A protein surface that mixes charged side chains with exposed hydrocarbon poses two problems for a binder: covering the oily parts, and finding partners for the charges it shields from water. Here that surface belongs to an ATP-dependent nuclease from Pseudomonas, possibly a single domain of it, and the binder is a nanobody.

Target sequence: MKIRKLKIKNFRGVRKLEWSLPKARIFCPIGKGDSSKSTILDAIRYAFHPQWNLTLSDSDFYQCKIDDSISIEVTIGDLVDDFCSLNKYGYYLRGWDRDALELTDEPDDHLENVLTIRFTVEKDLEPKWVVVCDRSPEGIPFEQADRNTVSVGLIVA

Starting nanobody: EVQLLESGGGLVQPGGSLRLSCAASGRSISDAIMAWFRQAPGKERELVSEILSDGKIFYADSVKGRFTISRDNSKNTLYLQMNSLKPEDTAVYYCNAFLLSRFGFAEYWGQGTLVTVSS

The two are predicted to dock like this:
Amino acid sequence: MKIRKLKIKNFRGVRKLEWSLPKARIFCPIGKGDSSKSTILDAIRYAFHPQWNLTLSDSDFYQCKIDDSISIEVTIGDLVDDFCSLNKYGYYLRGWDRDALELTDEPDDHLENVLTIRFTVEKDLEPKWVVVCDRSPEGIPFEQADRNTVSVGLIVA
Amino acid sequence: EVQLLESGGGLVQPGGSLRLSCAASGRSISDAIMAWFRQAPGKERELVSEILSDGKIFYADSVKGRFTISRDNSKNTLYLQMNSLKPEDTAVYYCNAFLLSRFGFAEYWGQGTLVTVSS
């Protein structure tokens, strides 16, 4: 499975980031220094992390403002068949155009099938993982077993 | 390209200790997420412990208090100190690295090292 799009809000030093990962275009991490790279990596890991020992604190919020909820959305493609099953996440499939770097809320035979995972933390410090789409923005739970099995592959120089 | 090489597995009696090592080559792991996973026979691979890029550490409930993860960036090596070992800890242990490149994200796995805890 591969990351197609990343959206981060109010997580550590990141107020807002939106990053599409195209085959035909190279994107660098925002900002300079290790803290920005670390925040992006940790955001992705939280979106697929087993819930059993996540410890969140006020310092994980942008400027320690706990009233501004943390939101991390990861759109994944190159899906395993199990994730596309109607018994699992099939009703939440979206379309990804690799050439236009565009996400559409409906699957299409000419677009790559993708899913969007949303990780959120509100002021109660309780993490939530859901599979979402614009058709169903409340989503359904992204199960712990599926979070453990997500792998990401990238083009490296 | 990153290569991960695990070592330190073996046979140990219950209550014993082992220290696993994962030597990384090709790239520095100082800004990576490093983790240990394990897979027992007939079971799914599970997260044992990890160090996030900011240094935050997580442990599975089944190993908390017994296992200690650490990283030595000068040796480009990840460690897992395993104390008070139980037969339930018998598994192949895998090193995992997740890191950011100029072209996106990459995940790497070691080949694994076998730990056997026999009564």

All structures and binding effects here are computed, not measured. Residues are numbered sequentially along each chain, without an antibody numbering scheme. Each round makes substitutions in the parent, the best nanobody so far.

In the binder's CDR3 loop, Phe98 rests on target Leu41 and Ile44, while Leu99 grazes Leu41. What follows from Phe98 to Val with Leu99 to Tyr? The pair is predicted to diminish binding sharply, and no reliable bound arrangement emerges. Lost hydrophobic cover at 98 or added bulk at 99 could be responsible.

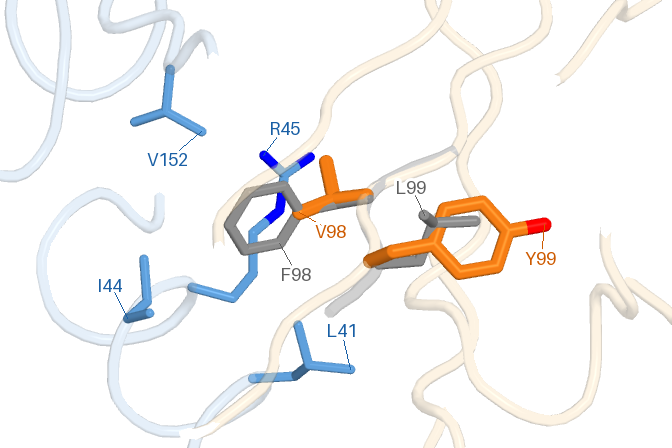
Phe98 to Val and Leu99 to Tyr are overlaid on the parent's pose near target Leu41 and Ile44, with old side chains gray, new ones orange and target residues blue. In every panel, a dashed line is a polar contact in that particular model; the text counts only contacts that most of the models share.

Lys56 in CDR2 forms a salt bridge with target Asp60, hydrogen-bonds to Tyr46 and the Thr55 backbone, and lies near Arg12. Does Lys56 to Arg matter? Predicted binding is essentially unchanged, and the parent stays. Arginine keeps the same contacts, so either positive side chain seems to serve.

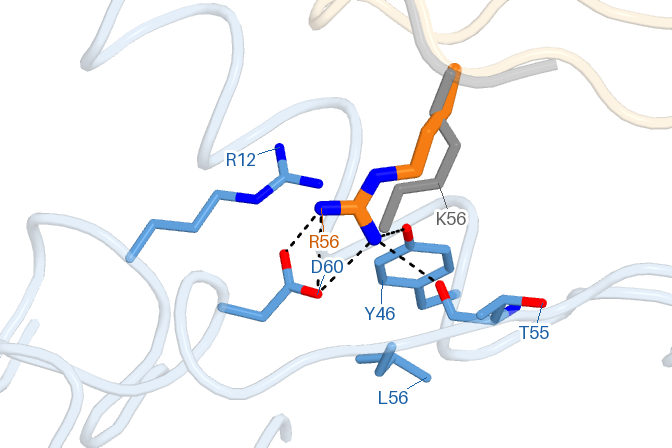
Lys56 to Arg is shown with target Arg12, Tyr46, Thr55 and Asp60.

What if Lys56 to Arg comes with Ile33 to Leu, at a CDR1 position lying against target Leu41 and Arg45? This is predicted to diminish binding. Both positions keep their partners, so the contacts offer no explanation. Since Arg56 alone is neutral, isoleucine's shape probably fits better at 33.

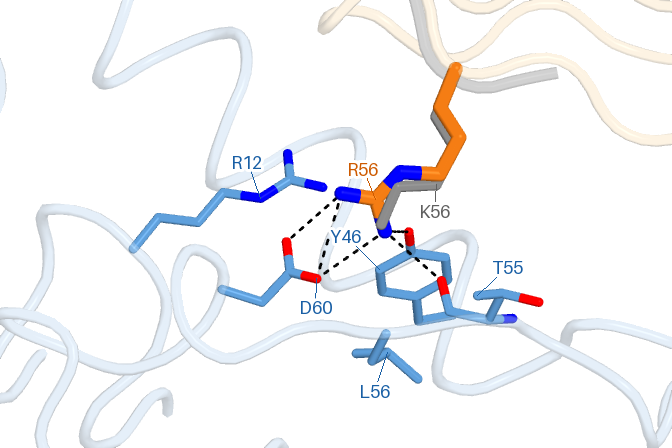
Lys56 to Arg appears beside target Tyr46 and Asp60.

How does Lys56 to Arg fare alongside Leu99 to Phe, which replaces the residue grazing target Leu41? The combination is predicted to diminish binding greatly, leaving the nanobody's placement uncertain. Suspicion falls on the new ring, given that Arg56 is tolerated alone.

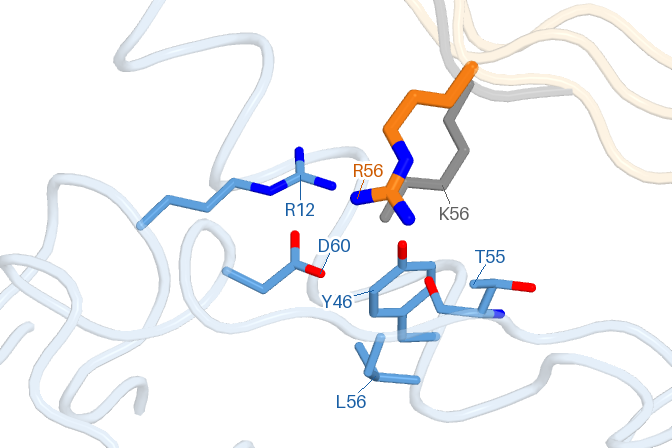
Lys56 to Arg is overlaid on the parent's pose near target Tyr46 and Asp60.

Glu107 in CDR3 only brushes target Arg45 and Ser151. What does Glu107 to Met do? It is predicted to boost binding greatly, and this variant becomes the parent. Methionine settles against target Leu154, suggesting that a flexible nonpolar chain suits this spot better than a carboxylate, which is costly to take out of water.

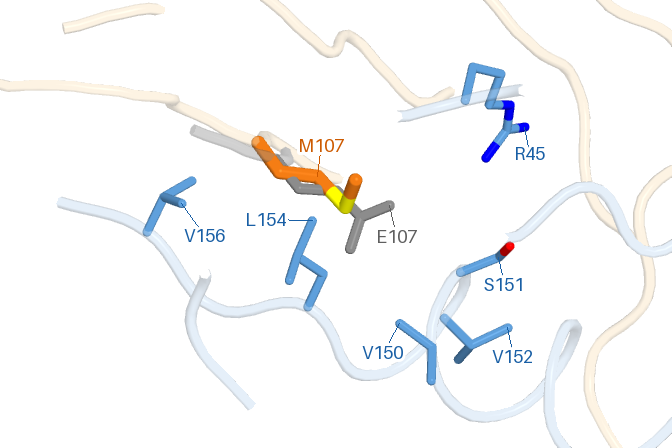
Glu107 to Met is shown with target Arg45, Ser151 and Leu154.

Binder Ser53 sits against target Ser38 and hydrogen-bonds to Asp42 through both backbone and side chain, while binder Phe98 now touches Leu154 as well as Leu41 and Ile44. What about Ser53 to Arg with Phe98 to Tyr? Together they are predicted to diminish binding severely, with no dependable pose. Arginine may crowd a small polar site, or tyrosine may bury an unpartnered hydroxyl.

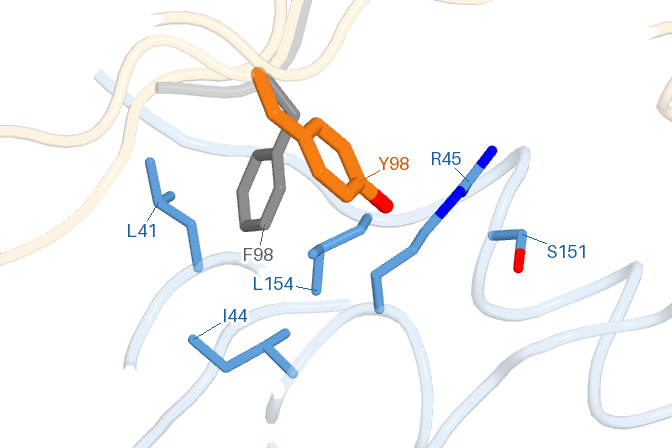
Phe98 to Tyr is overlaid on the parent's pose among target Leu41, Ile44 and Leu154.

And Ser53 to Asp alone, at the same contact with target Ser38 and Asp42? This is also predicted to diminish binding sharply, and the complex cannot be modelled with confidence. The likely cause is that a hydrogen-bond donor gives way to a negative charge facing another.

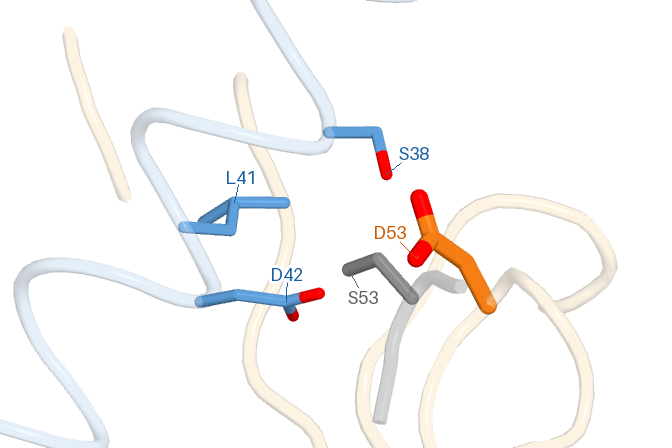
Ser53 to Asp is overlaid on the parent's pose beside target Ser38 and Asp42.

In CDR3, Phe103 leans on target Ala24 and Met107 on target Leu154. What comes of Phe103 to Arg with Met107 to Asp? The substitutions are predicted to diminish binding. Arg103 finds no lasting partner, and Asp107 merely skims target Leu154 and Val156. Both trade nonpolar contact for charge, so either could contribute.

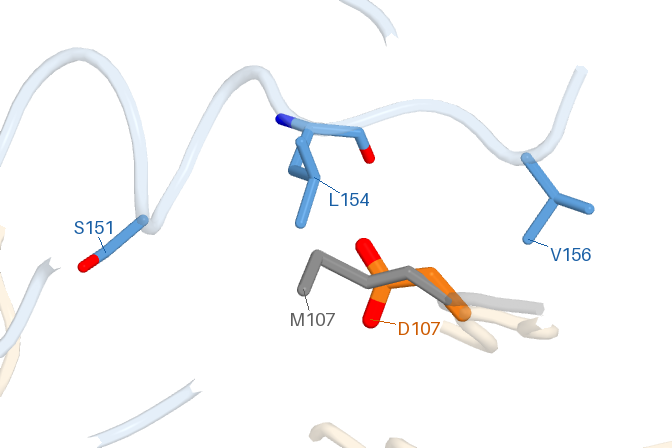
Met107 to Asp appears with target Ser151, Leu154 and Val156.

Binder Leu99 has only its marginal contact with target Leu41, so what does Leu99 to Phe do by itself? It is predicted to diminish binding greatly, and no convincing pose remains. That faint contact does not explain the loss. Every variant with a ring here fares badly, perhaps because a ring disturbs the shape of CDR3.

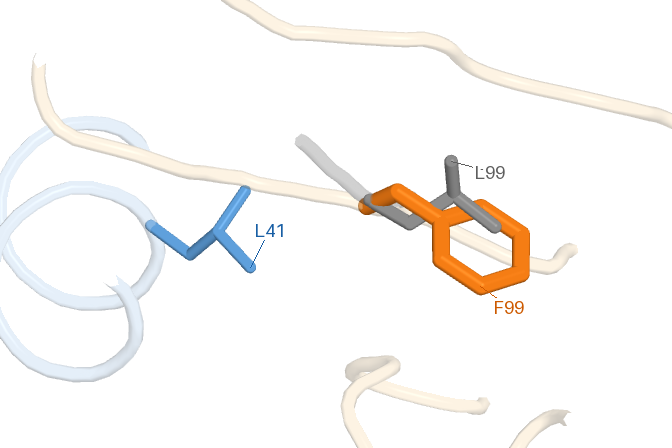
Leu99 to Phe is overlaid on the parent's pose near target Leu41.

Binder Tyr59 has no consistent target contact, and Gly104 just reaches target Leu21. What is the effect of Tyr59 to Ala with Gly104 to Ala? This round is predicted to diminish binding. Ala59 grazes target Gln51, and Ala104 holds no contact. These small shifts explain little, though the loop may need glycine's backbone freedom.

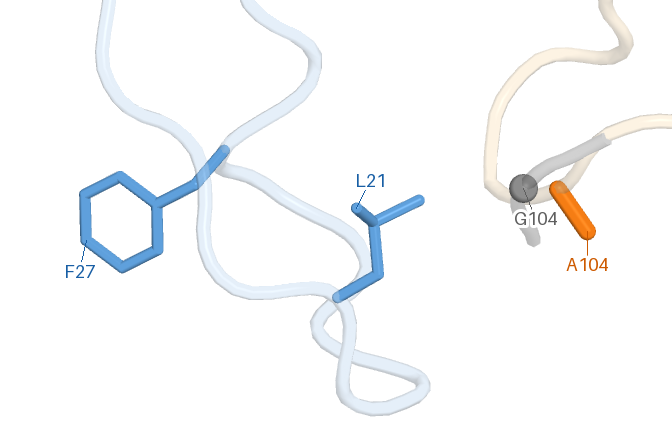
Gly104 to Ala is shown near target Leu21 and Phe27.

Glu50 in CDR2 lies against target Arg45, forms a salt bridge with it and hydrogen-bonds to His49. How does Glu50 to Leu turn out? It is predicted to diminish binding steeply, with no trustworthy placement. Leucine can make neither polar bond, which probably leaves the target's arginine covered without a countercharge.

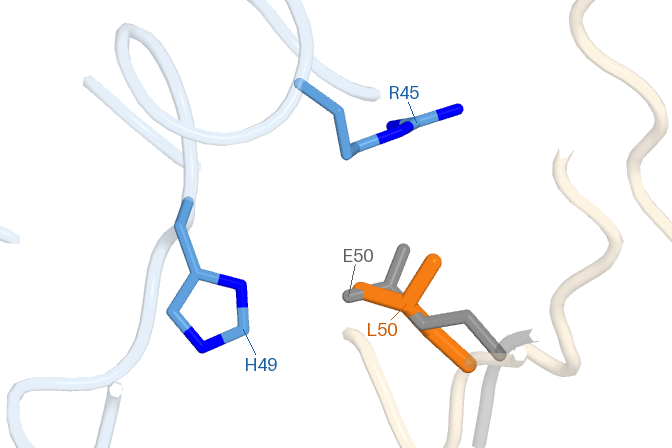
Glu50 to Leu appears with target Arg45 and His49.

What about Glu50 to Asp at that same site, together with Arg102 to Tyr, where CDR3 lightly touches target Arg25 and Phe27? The pair is predicted to boost binding, and both substitutions enter the parent. Asp50 keeps the salt bridge and hydrogen bond while nestling against target His49, and Tyr102 meets target Cys28. In the binder's framework, Phe37 gains contact with target Ser151, the Leu47 backbone bonds to target Asn148, and Asp61 bonds to target Gln51, although binder Leu100 leaves Trp19. The nanobody may be seated a little differently, and neither substitution can be credited alone.

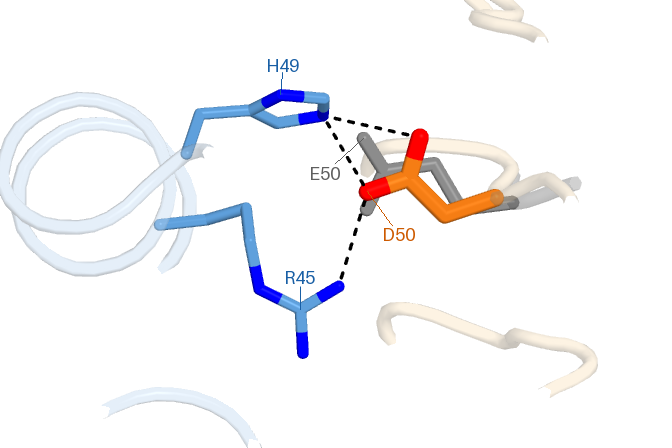
Glu50 to Asp is shown with target Arg45 and His49.

Binder Phe58 covers target Tyr46, His49 and Leu54, while Phe98 covers target Leu41 and Ile44. What happens with Phe58 to Arg and Phe98 to Ile? They are predicted to diminish binding strongly. Arg58 loses Tyr46, Ile98 scarcely reaches target Leu41 and Arg45, and binder Asp50 lets go of His49. Despite some new contacts elsewhere, one or both rings seem hard to replace.

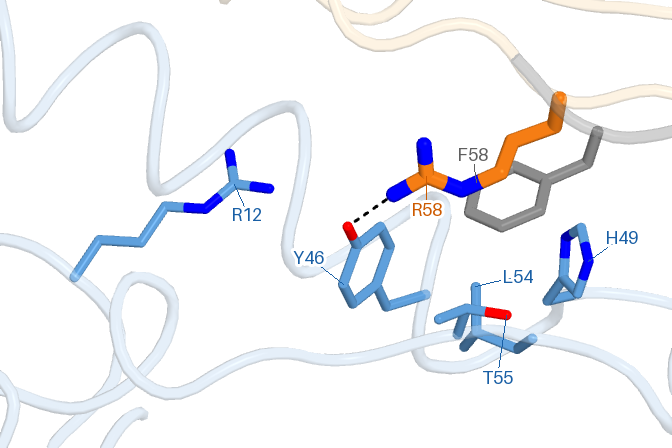
Phe58 to Arg appears among target Tyr46, His49 and Leu54.

Binder Leu52 presses on target Asp42, Arg45 and Tyr46, next to the hydrogen bonds from binder Ser53 to Asp42. What do Leu52 to Asn and Ser53 to Asp do together? They are predicted to diminish binding. Asn52 bonds to Asp42, but Asp53 loses both of serine's bonds, consistent with charge repulsion. New contacts, including a salt bridge from binder Asp31 to target Lys37, may explain why the loss is milder than with Asp53 alone, though the parent also differs.

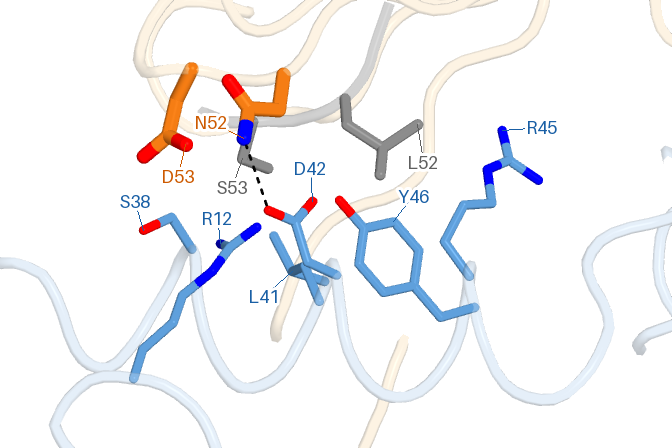
Leu52 to Asn and Ser53 to Asp are shown with target Ser38, Asp42, Arg45 and Tyr46.

Binder Asp54 pairs with target Arg12 and makes a backbone hydrogen bond to Asp42, yet sits near the like charges of target Asp42 and Asp60. How does Asp54 to Ser fare with Leu52 to Ser? The change is predicted to diminish binding. Both serines make only glancing contact, so the lost packing and salt bridge apparently outweigh any relief from repulsion.

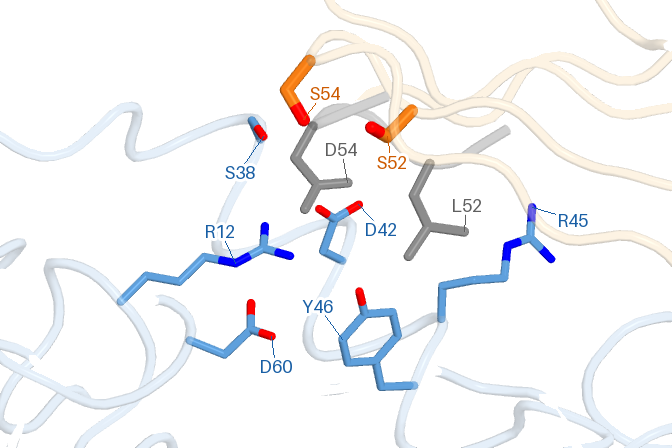
Asp54 to Ser and Leu52 to Ser appear with target Arg12, Asp42 and Tyr46.

Binder Phe105 reaches target Ile3, Trp19, Leu21, Ile40, Leu41, Ile44 and Val156, while Tyr59 now brushes target Gln51. What results from Phe105 to Leu with Tyr59 to Ser? Predicted binding stays about level, and the parent is kept. Leu105 retains Trp19, Ile44 and Val156, and Ser59 gains a backbone hydrogen bond to Gln51. Leucine may fill enough of the pocket, or a loss and a gain may cancel.

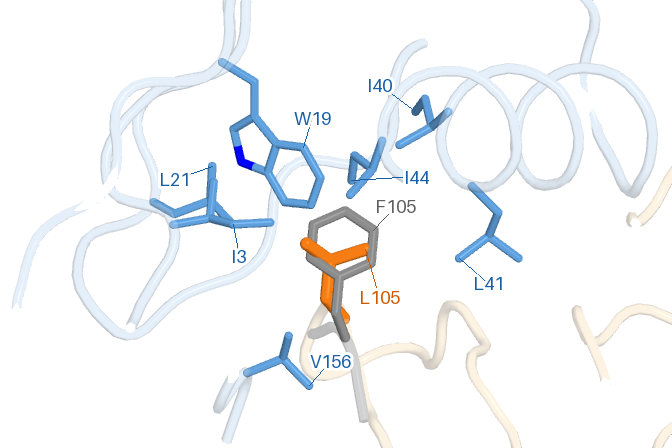
Phe105 to Leu is shown among target Trp19, Ile44 and Val156.

The best design overall carries Glu50 to Asp, Arg102 to Tyr and Glu107 to Met, which together are predicted to boost binding greatly over the start, with a confidently modelled interface.

Final nanobody: EVQLLESGGGLVQPGGSLRLSCAASGRSISDAIMAWFRQAPGKERELVSDILSDGKIFYADSVKGRFTISRDNSKNTLYLQMNSLKPEDTAVYYCNAFLLSYFGFAMYWGQGTLVTVSS

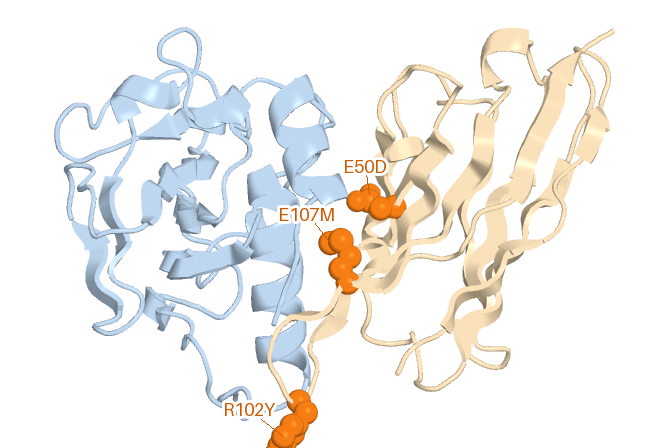
The whole complex shows the target in pale blue and the binder in pale orange, with Asp50, Tyr102 and Met107 as orange spheres.

Against the target's charged region, the predictions favor a binder with an acid at 50 for target Arg45 and His49, a small hydrogen-bond donor at 53 for Asp42, and lysine or arginine at 56 for Asp60. Paired substitutions suggest, less directly, keeping binder Asp54 opposite target Arg12, with binder Ile33, Leu52 and Phe58 packed around these polar bonds.

Against the oily region, they favor a hydrophobic CDR3: phenylalanine at 98 on target Leu41 and Ile44, phenylalanine or perhaps leucine at 105 by Trp19, possibly tyrosine at 102 on Cys28 and, most clearly, methionine at 107 on Leu154. They disfavor a nonpolar residue at 50, a charge at 53, an acid at 107 and a ring at 99, even though that position hardly meets the target.